# Mutating a minibinder against restriction endonuclease subunit S

The target is restriction endonuclease subunit S from Eubacterium, possibly just one domain of it: MNYLTELLAFYRWLETREMSPMLQAYWHLLMFFNNKAAVQGEDGRWYWPVHFKVTNGDVSRFLGLSDRFQVNAQRKHLIRHGRIDYTPHVSQHAGNYRIKPFDTGLCEVEVSVMDTGHKRLVWTQGVTREATPAAPFINSINNKTGILYGSVPEAASVSNGFNLLPELTGAEKAAIASLYPWDEVARFNAMWAARERKQLEQQKRDREQQAFFAAGKDKK

The starting minibinder: SDSEDMRQLFNGIKQEVQILAPDSPDLQAQAAQLGREFNAAFDAGDIRRMFQLVIAIPRLFVEAAR

A model of the two together, with the target as the first chain:
Amino acid sequence: MNYLTELLAFYRWLETREMSPMLQAYWHLLMFFNNKAAVQGEDGRWYWPVHFKVTNGDVSRFLGLSDRFQVNAQRKHLIRHGRIDYTPHVSQHAGNYRIKPFDTGLCEVEVSVMDTGHKRLVWTQGVTREATPAAPFINSINNKTGILYGSVPEAASVSNGFNLLPELTGAEKAAIASLYPWDEVARFNAMWAARERKQLEQQKRDREQQAFFAAGKDKK
Amino acid sequence: SDSEDMRQLFNGIKQEVQILAPDSPDLQAQAAQLGREFNAAFDAGDIRRMFQLVIAIPRLFVEAAR
């Protein structure tokens, strides 16, 4: 499974669907934990497990949800979107997740884990005898012990055109929090929407400034 | 720790964008700015901000590819 390819496919898939920012964050969190749960096969290669465990406590901590029932409700909605499977565990133990990959060429294959010999079901690329070998599966998340071949230095400078969602001020956060004192999911979604609006307003100001300078130039 | 694993995830995604889009200096510059903001969030222990920054790179890549 390739992290960036699945992320790009997820955003392409979202073009035809409505998914709240909280559910998107939940899916990203599961991608993070699935990759973190990567196992090394006896062949020395790293694999994403098909099944992996995440506690409700970890979900709560990363998503900022204090209520177990809100975690359960968001997970149920995410399952309904068809992107994950979930099997609860008995008592307070971690439940079992399976992410449904967008890459239809991925197969569930059993591998023997290095050093233990335990069998694990993992995602692997279905390769025919005639298939050209993919470039080495270089995923910095899966390579926790080494430097990646072909790594490039971070860019020395930033030009412009940076379109990150702008940070909210303390006052902006407080105003939104006052509207949603008990609904942490609605608060999260509203804060995300406010950041998106702030970005659109900045882009509008930038376009108006650019048009102002272009109009001044043409008037001469 | 989970915060450090998030940093490793972010660095891996940033490096992969640089490898896949070597002819896009604007996208690479935006990824570098994300890296600086991520490092600031990491130093502050702001896990939510770190997570939000991790998801921003693929969105920029998709947008730039249109």

Every structure and effect reported here comes from a prediction model, not from measurement.

## 1. Leu34→Thr and Arg59→Met

With Leu34→Thr and Arg59→Met in the binder, computed binding goes down, so the starting design remains the baseline. Leu34 lies against the target's Phe162 and Leu164, while Arg59 hydrogen-bonds to its Tyr11 and Gln24. Threonine offers less hydrophobic surface, and methionine cannot replace those bonds. Either loss could matter, but the mutant has no reliable pose to inspect.

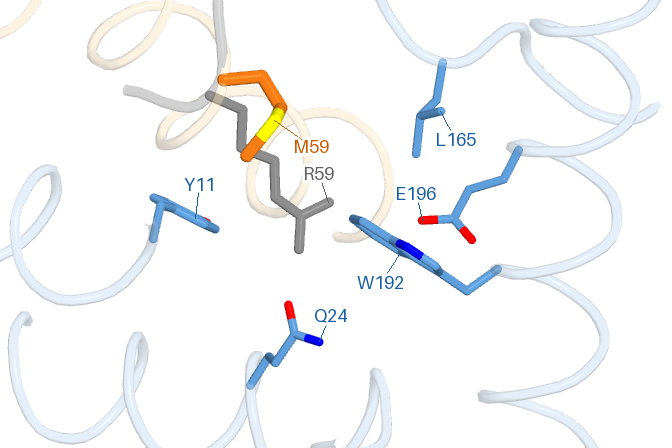
Arg59→Met laid onto the baseline pose near Tyr11, Gln24 and Trp192, with the old side chain gray, the new one orange and target residues blue. Throughout, dashed lines are the polar contacts of just the one model drawn; the text follows the consensus of the predictions, so the two can differ.

## 2. Leu9→Pro and Glu16→Asn

Leu9→Pro with Glu16→Asn is predicted to diminish binding, and the pair is dropped. Both sit in the binder's first helix, where Leu9 meets the target's Tyr3, Phe32 and Ile141, and Glu16 touches its Leu4. The model cannot place the mutant with confidence. Proline lacks the backbone NH a helix needs, making it a plausible cause.

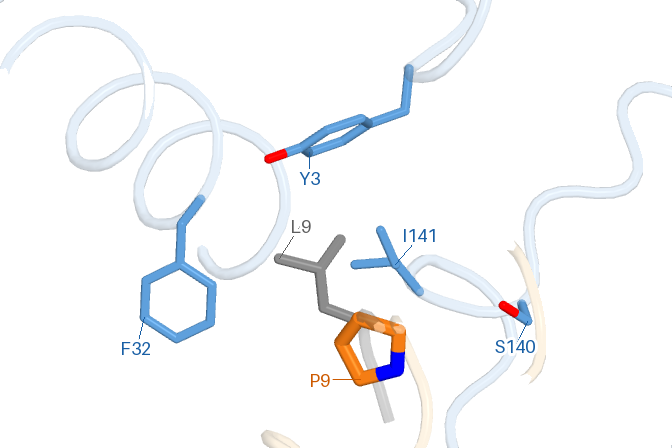
Leu9→Pro on the baseline pose, beside the target's Tyr3, Phe32 and Ile141.

## 3. Met6→Val and Glu16→Tyr

Computed binding goes down for Met6→Val plus Glu16→Tyr, leaving the baseline as it is. Met6 reaches from helix 1 to the target's Phe32 and Phe62. Shorter valine may fall short of those rings, and tyrosine puts a bulky group where Glu16 meets the target's Leu4. With no dependable pose, both ideas remain guesses.

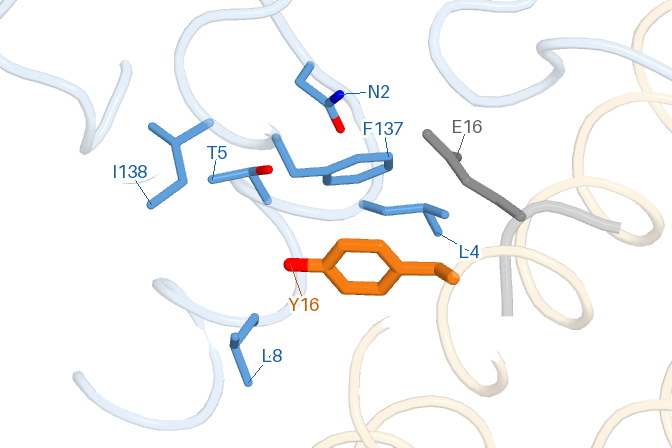
Glu16→Tyr, with the target's Leu4, Leu8 and Phe137.

## 4. Asn11→Ala and Ile19→Tyr

Together, Asn11→Ala and Ile19→Tyr are predicted to diminish binding, and neither is kept. These helix 1 positions have no stable contact with the target in the baseline, yet the mutant's placement becomes uncertain. The contacts do not explain this result.

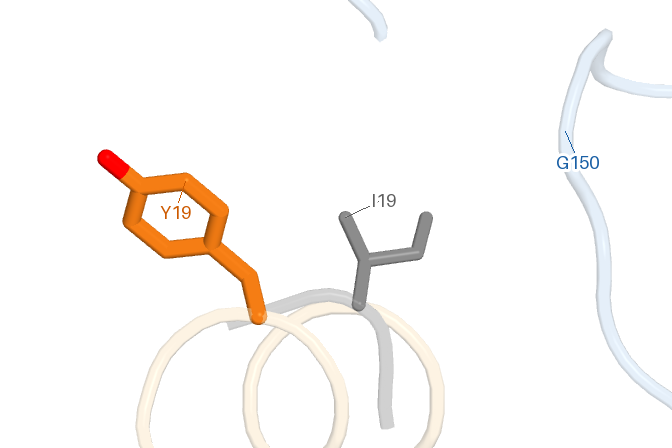
Ile19→Tyr on the baseline pose, near the target's Gly150.

## 5. Gln15→Asn and Glu37→Arg

With Gln15→Asn and Glu37→Arg, computed binding goes up, and this mutant becomes the baseline. In helix 2, Glu37 only grazes the target's Phe162 and Leu164, whereas Arg37 forms a salt bridge with its Glu167. In helix 1, Asn15 gives up the glutamine's faint contact with the target's Ser140 and Leu148.

The pose also shifts, bringing binder Ile47 against target Arg61 and binder Leu60 against target Phe162. Placing a positive charge by an acidic residue is an appealing explanation, though neither mutation is tested alone.

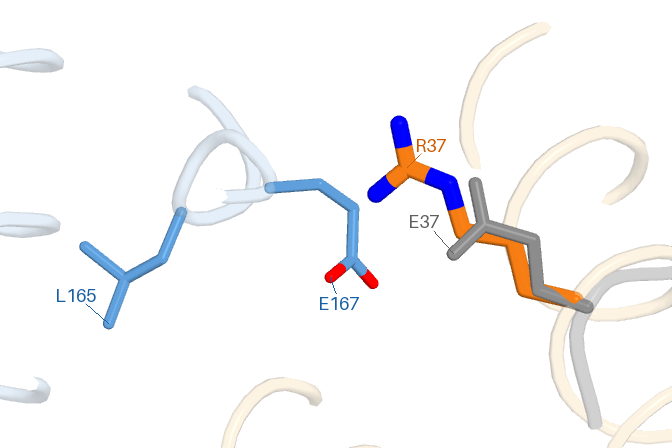
Glu37→Arg by the target's Leu165 and Glu167, with the old binder laid onto the new pose.

## 6. Arg48→Pro and Ala56→Glu

Arg48→Pro with Ala56→Glu is predicted to boost binding greatly, and both join the baseline. Pro48 touches the target's Gly64, as the arginine did. Ala56 brushes the target's Leu164 and Trp192, but Glu56 has no lasting contact.

These small local changes do not explain the gain, which comes with a different pose. Proline often suits the start of a helix and may steady helix 3 here. That helix now sets Phe61 among the target's Leu4, Leu7, Leu8 and Phe188; in the starting design, it rests on Leu8 alone.

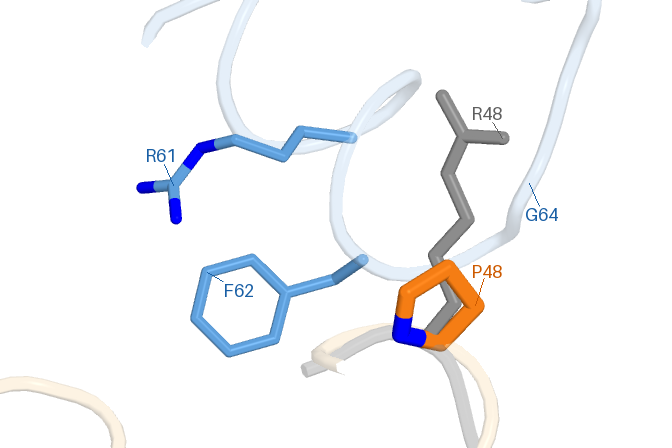
Arg48→Pro near the target's Arg61, Phe62 and Gly64, with the old binder laid onto the new pose.

## 7. Val62→Ile and Ala65→His

Computed binding holds about level with Val62→Ile and Ala65→His, so the baseline stands. Near the end of helix 3, Ile62 keeps valine's contacts with the target's Leu8 and Tyr11. His65 stays on Leu8 and adds the target's Val152, trading a backbone hydrogen bond to target Arg187 for a bond to the backbone of target Pro153. The pose shifts, and gains and losses seem to cancel.

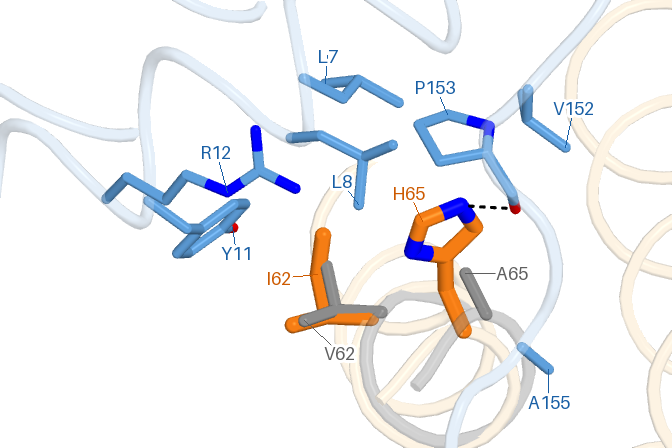
Val62→Ile and Ala65→His, with the target's Leu8, Tyr11, Val152 and Pro153.

## 8. Arg59→Gln and Phe61→Lys

For Arg59→Gln plus Phe61→Lys, computed binding goes down steeply, and the pair is discarded. Arg59 now simply leans on the target's Tyr11, while Phe61 occupies the patch of three leucines and Phe188. Lysine would bring a charge into that oily site, the likelier problem, although the mutant's pose is too uncertain to confirm it.

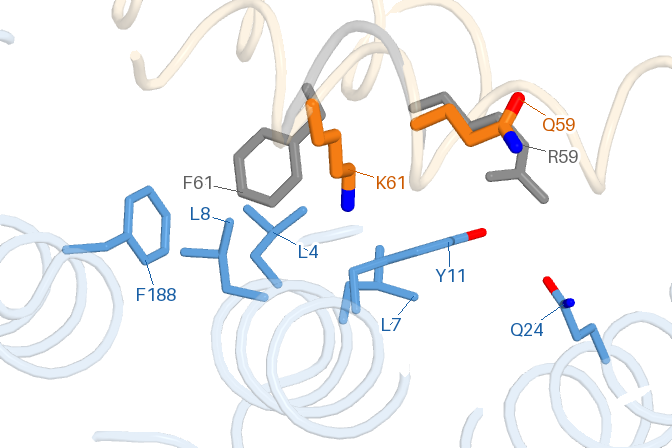
Arg59→Gln and Phe61→Lys on the baseline pose, among the target's Leu4, Leu7, Leu8, Tyr11 and Phe188.

## 9. Ile13→Leu and Val62→Leu

Ile13→Leu and Val62→Leu are predicted to diminish binding and are not carried forward. Position 13 only skims the target's Leu4 and Leu7 with either side chain. Leu62 keeps the target's Tyr11 but loses its Leu8, and as the pose shifts, binder Ala65 loses Leu8 too. Since valine and isoleucine both reach Leu8, branching close to the backbone may fit position 62 better.

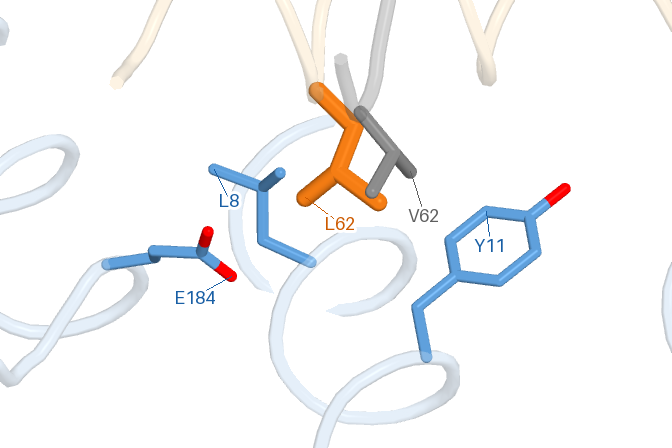
Val62→Leu beside the target's Leu8, Tyr11 and Glu184.

## 10. Leu9→Phe and Ile13→Pro

Pairing Leu9→Phe with Ile13→Pro sends computed binding far down, and the baseline is unchanged. Leu9 fits against the target's Tyr3 and Phe32, where a rigid ring might crowd. Ile13 hardly meets the target, but a proline there could kink helix 1. No trustworthy pose emerges to separate the two possibilities.

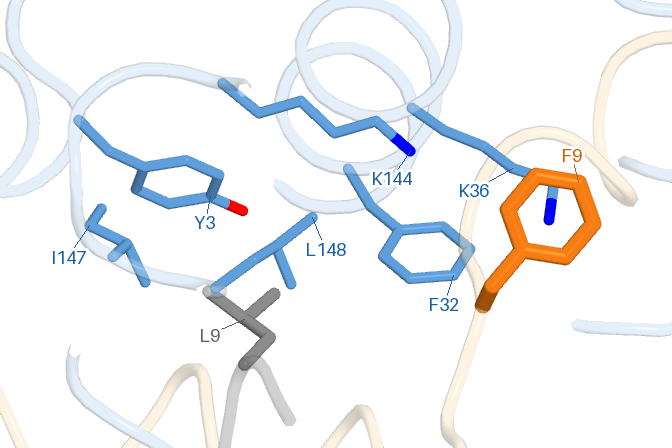
Leu9→Phe on the baseline pose, near the target's Tyr3, Phe32 and Lys36.

## 11. Phe61→Ser and Arg66→Trp

Phe61→Ser with Arg66→Trp is predicted to diminish binding sharply, so both are left behind. Small, polar serine cannot cover the target's leucine patch as Phe61 does. The terminal Arg66 bonds to the target's Arg187 through its backbone, which tryptophan could in principle also do. That points toward the lost phenylalanine, though the model settles on no firm pose.

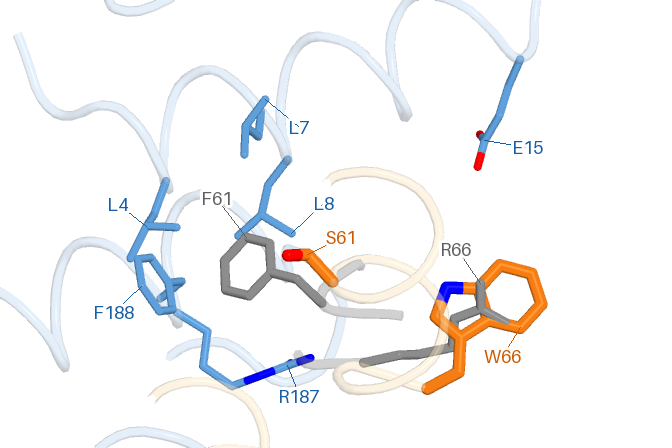
Phe61→Ser and Arg66→Trp on the baseline pose, with the target's Leu4, Leu7, Leu8, Arg187 and Phe188.

## 12. Ile19→Leu and Arg66→Gln

Ile19→Leu and Arg66→Gln leave computed binding essentially unchanged and are not adopted. Position 19 loses its touch on the target's Glu167, and position 66 loses the bond to its Arg187. In the shifted pose, binder Glu16 also gives up a salt bridge to target Arg195, while helix 2 gains contact with target Leu164. These peripheral contacts appear replaceable.

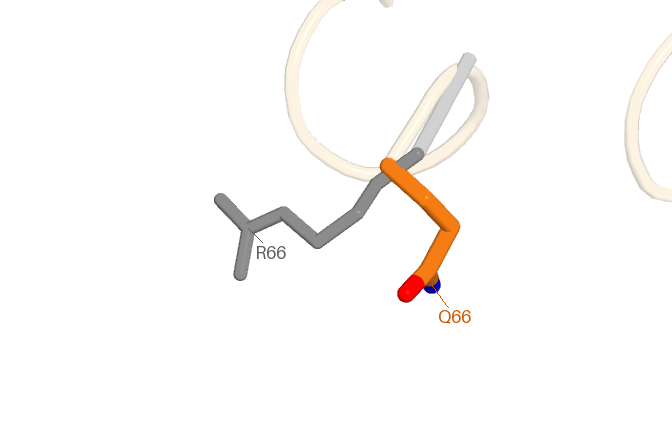
Arg66→Gln, with no target residue close enough to be drawn.

## 13. Phe51→Tyr and Ile55→Leu

With Phe51→Tyr and Ile55→Leu, computed binding goes down a long way, and the baseline stays. From helix 3, Phe51 nestles among the target's His28, Leu29, Phe32, Phe62 and Leu63, and Ile55 covers its Ala25 and His28.

The mutant docks differently. Both positions lose His28 and pick up the target's Phe188, and Tyr51 also loses Phe32. A hydroxyl may be unwelcome in this largely hydrophobic pocket, or leucine's shape may fit poorly next door.

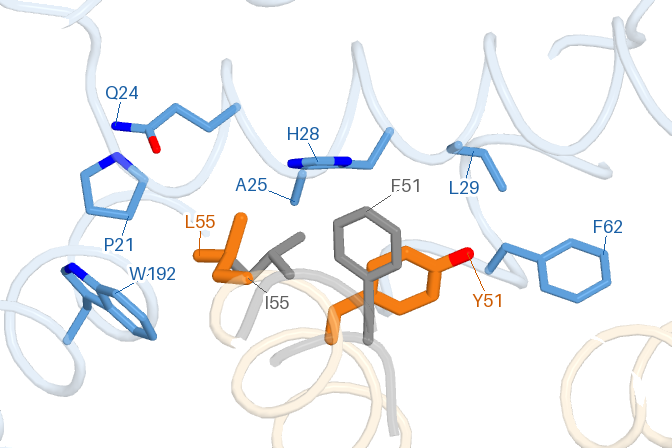
Phe51→Tyr and Ile55→Leu, with the target's Ala25, His28, Leu29, Phe62 and Trp192.

## 14. Pro58→Ile and Arg59→Pro

Pro58→Ile plus Arg59→Pro makes little difference to computed binding, so the baseline is retained. Ile58 preserves proline's contacts with the target's Leu7 and His28 and adds its Tyr11. Pro59 rests on Tyr11 as the arginine did. Nonpolar contact seems sufficient here, and Arg59's charge looks dispensable, at least beside Ile58.

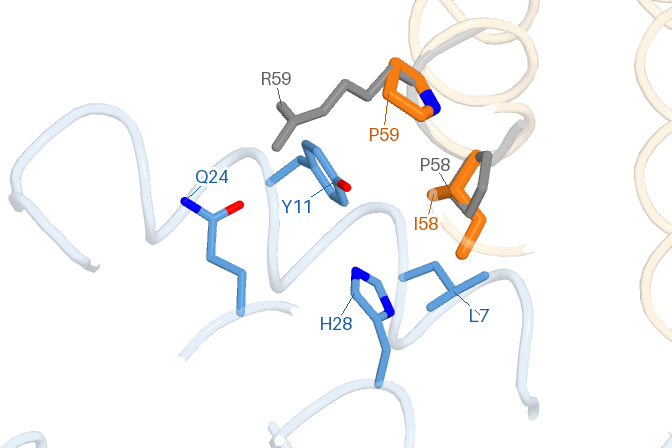
Pro58→Ile and Arg59→Pro, with the target's Leu7, Tyr11, Gln24 and His28.

## 15. Asp2→Val and Met6→Trp

Asp2→Val and Met6→Trp are predicted to diminish binding heavily and are set aside. At the start of helix 1, Asp2 forms salt bridges with the target's Lys36 and Arg61, despite lying near its Asp58. Val2 touches the target's Phe32 and Phe62 but makes neither bridge. Trp6 keeps only Phe32 of methionine's two aromatic partners. The lost charge, the added bulk or both could account for the different pose.

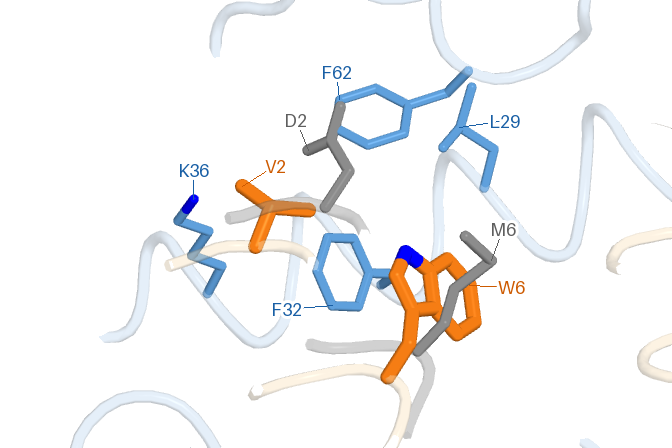
Asp2→Val and Met6→Trp, with the target's Phe32, Lys36 and Phe62.

## 16. Arg59→Met and Ala65→Ile

Computed binding goes down markedly with Arg59→Met and Ala65→Ile, and neither is kept. Met59 still lies on the target's Tyr11. Ile65 stays on its Leu8 but loses the backbone bond to its Arg187, and the shifted pose separates binder Leu20 and Phe61 from target Phe188. Mutant 12 absorbs similar losses without a penalty, so the contacts leave this drop unexplained.

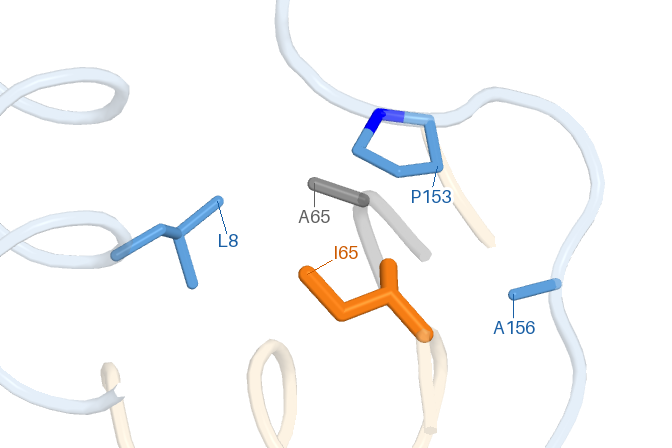
Ala65→Ile near the target's Leu8, Pro153 and Ala156.

## 17. Asp2→Gln and Phe61→Ile

Combining Asp2→Gln with Phe61→Ile is predicted to diminish binding substantially, and the baseline stands. Gln2 replaces the salt bridges with hydrogen bonds to the target's Asp58 and Arg61. As the pose shifts, Ile61 barely reaches the target's Leu4 and misses the rest of the patch. Hydrophobicity alone may not suffice without a broad ring, though Asp2's lost charge could contribute too.

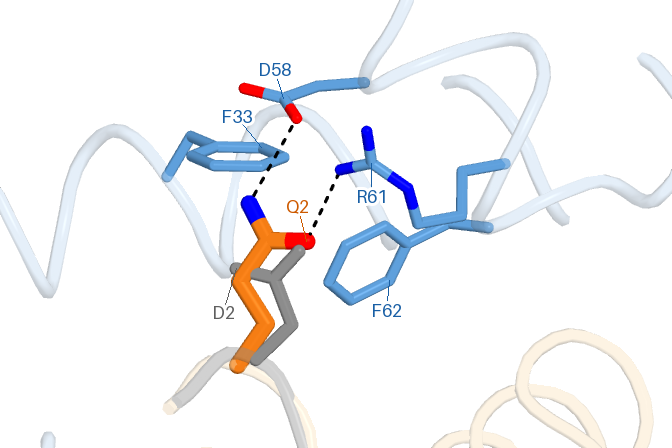
Asp2→Gln beside the target's Asp58, Arg61 and Phe62.

## What the predictions favor

The best design is mutant 6, carrying Gln15→Asn, Glu37→Arg, Arg48→Pro and Ala56→Glu. Its interface is confidently modelled, and its computed binding is far above that of the start.

Its sequence: SDSEDMRQLFNGIKNEVQILAPDSPDLQAQAAQLGRRFNAAFDAGDIPRMFQLVIEIPRLFVEAAR

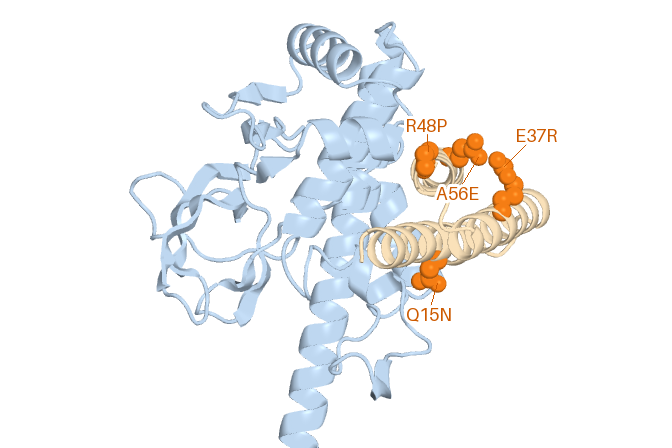
The final complex, with the target pale blue, the binder pale orange and side chains that differ from the start as orange spheres.

The predictions favor a hydrophobic face on helix 3, with phenylalanine at binder positions 51 and 61. Phe51 fills the target pocket around Leu29, Phe32 and Phe62, and Phe61 covers the target's Leu4, Leu7, Leu8 and Phe188. Binder Ile55, Pro or Ile at 58, and Val or Ile at 62 complete this face.

On helix 1, they favor the binder's Asp2 and Asp5 near the target's Lys36, with Asp2 also reaching its Arg61, and Met6 and Leu9 against its Phe32. The pairs Asn15 with Arg37 and Pro48 with Glu56 are worth keeping, although only Pro48 steadily touches the target in the final pose. Binder positions 19 and 66 tolerate Leu and Gln.

Because every mutant changes two residues, the cautions are provisional. The predictions argue against replacing Phe61, adding a hydroxyl at 51, removing Asp2's charge, resizing Met6 or Leu9, and putting proline in the middle of helix 1.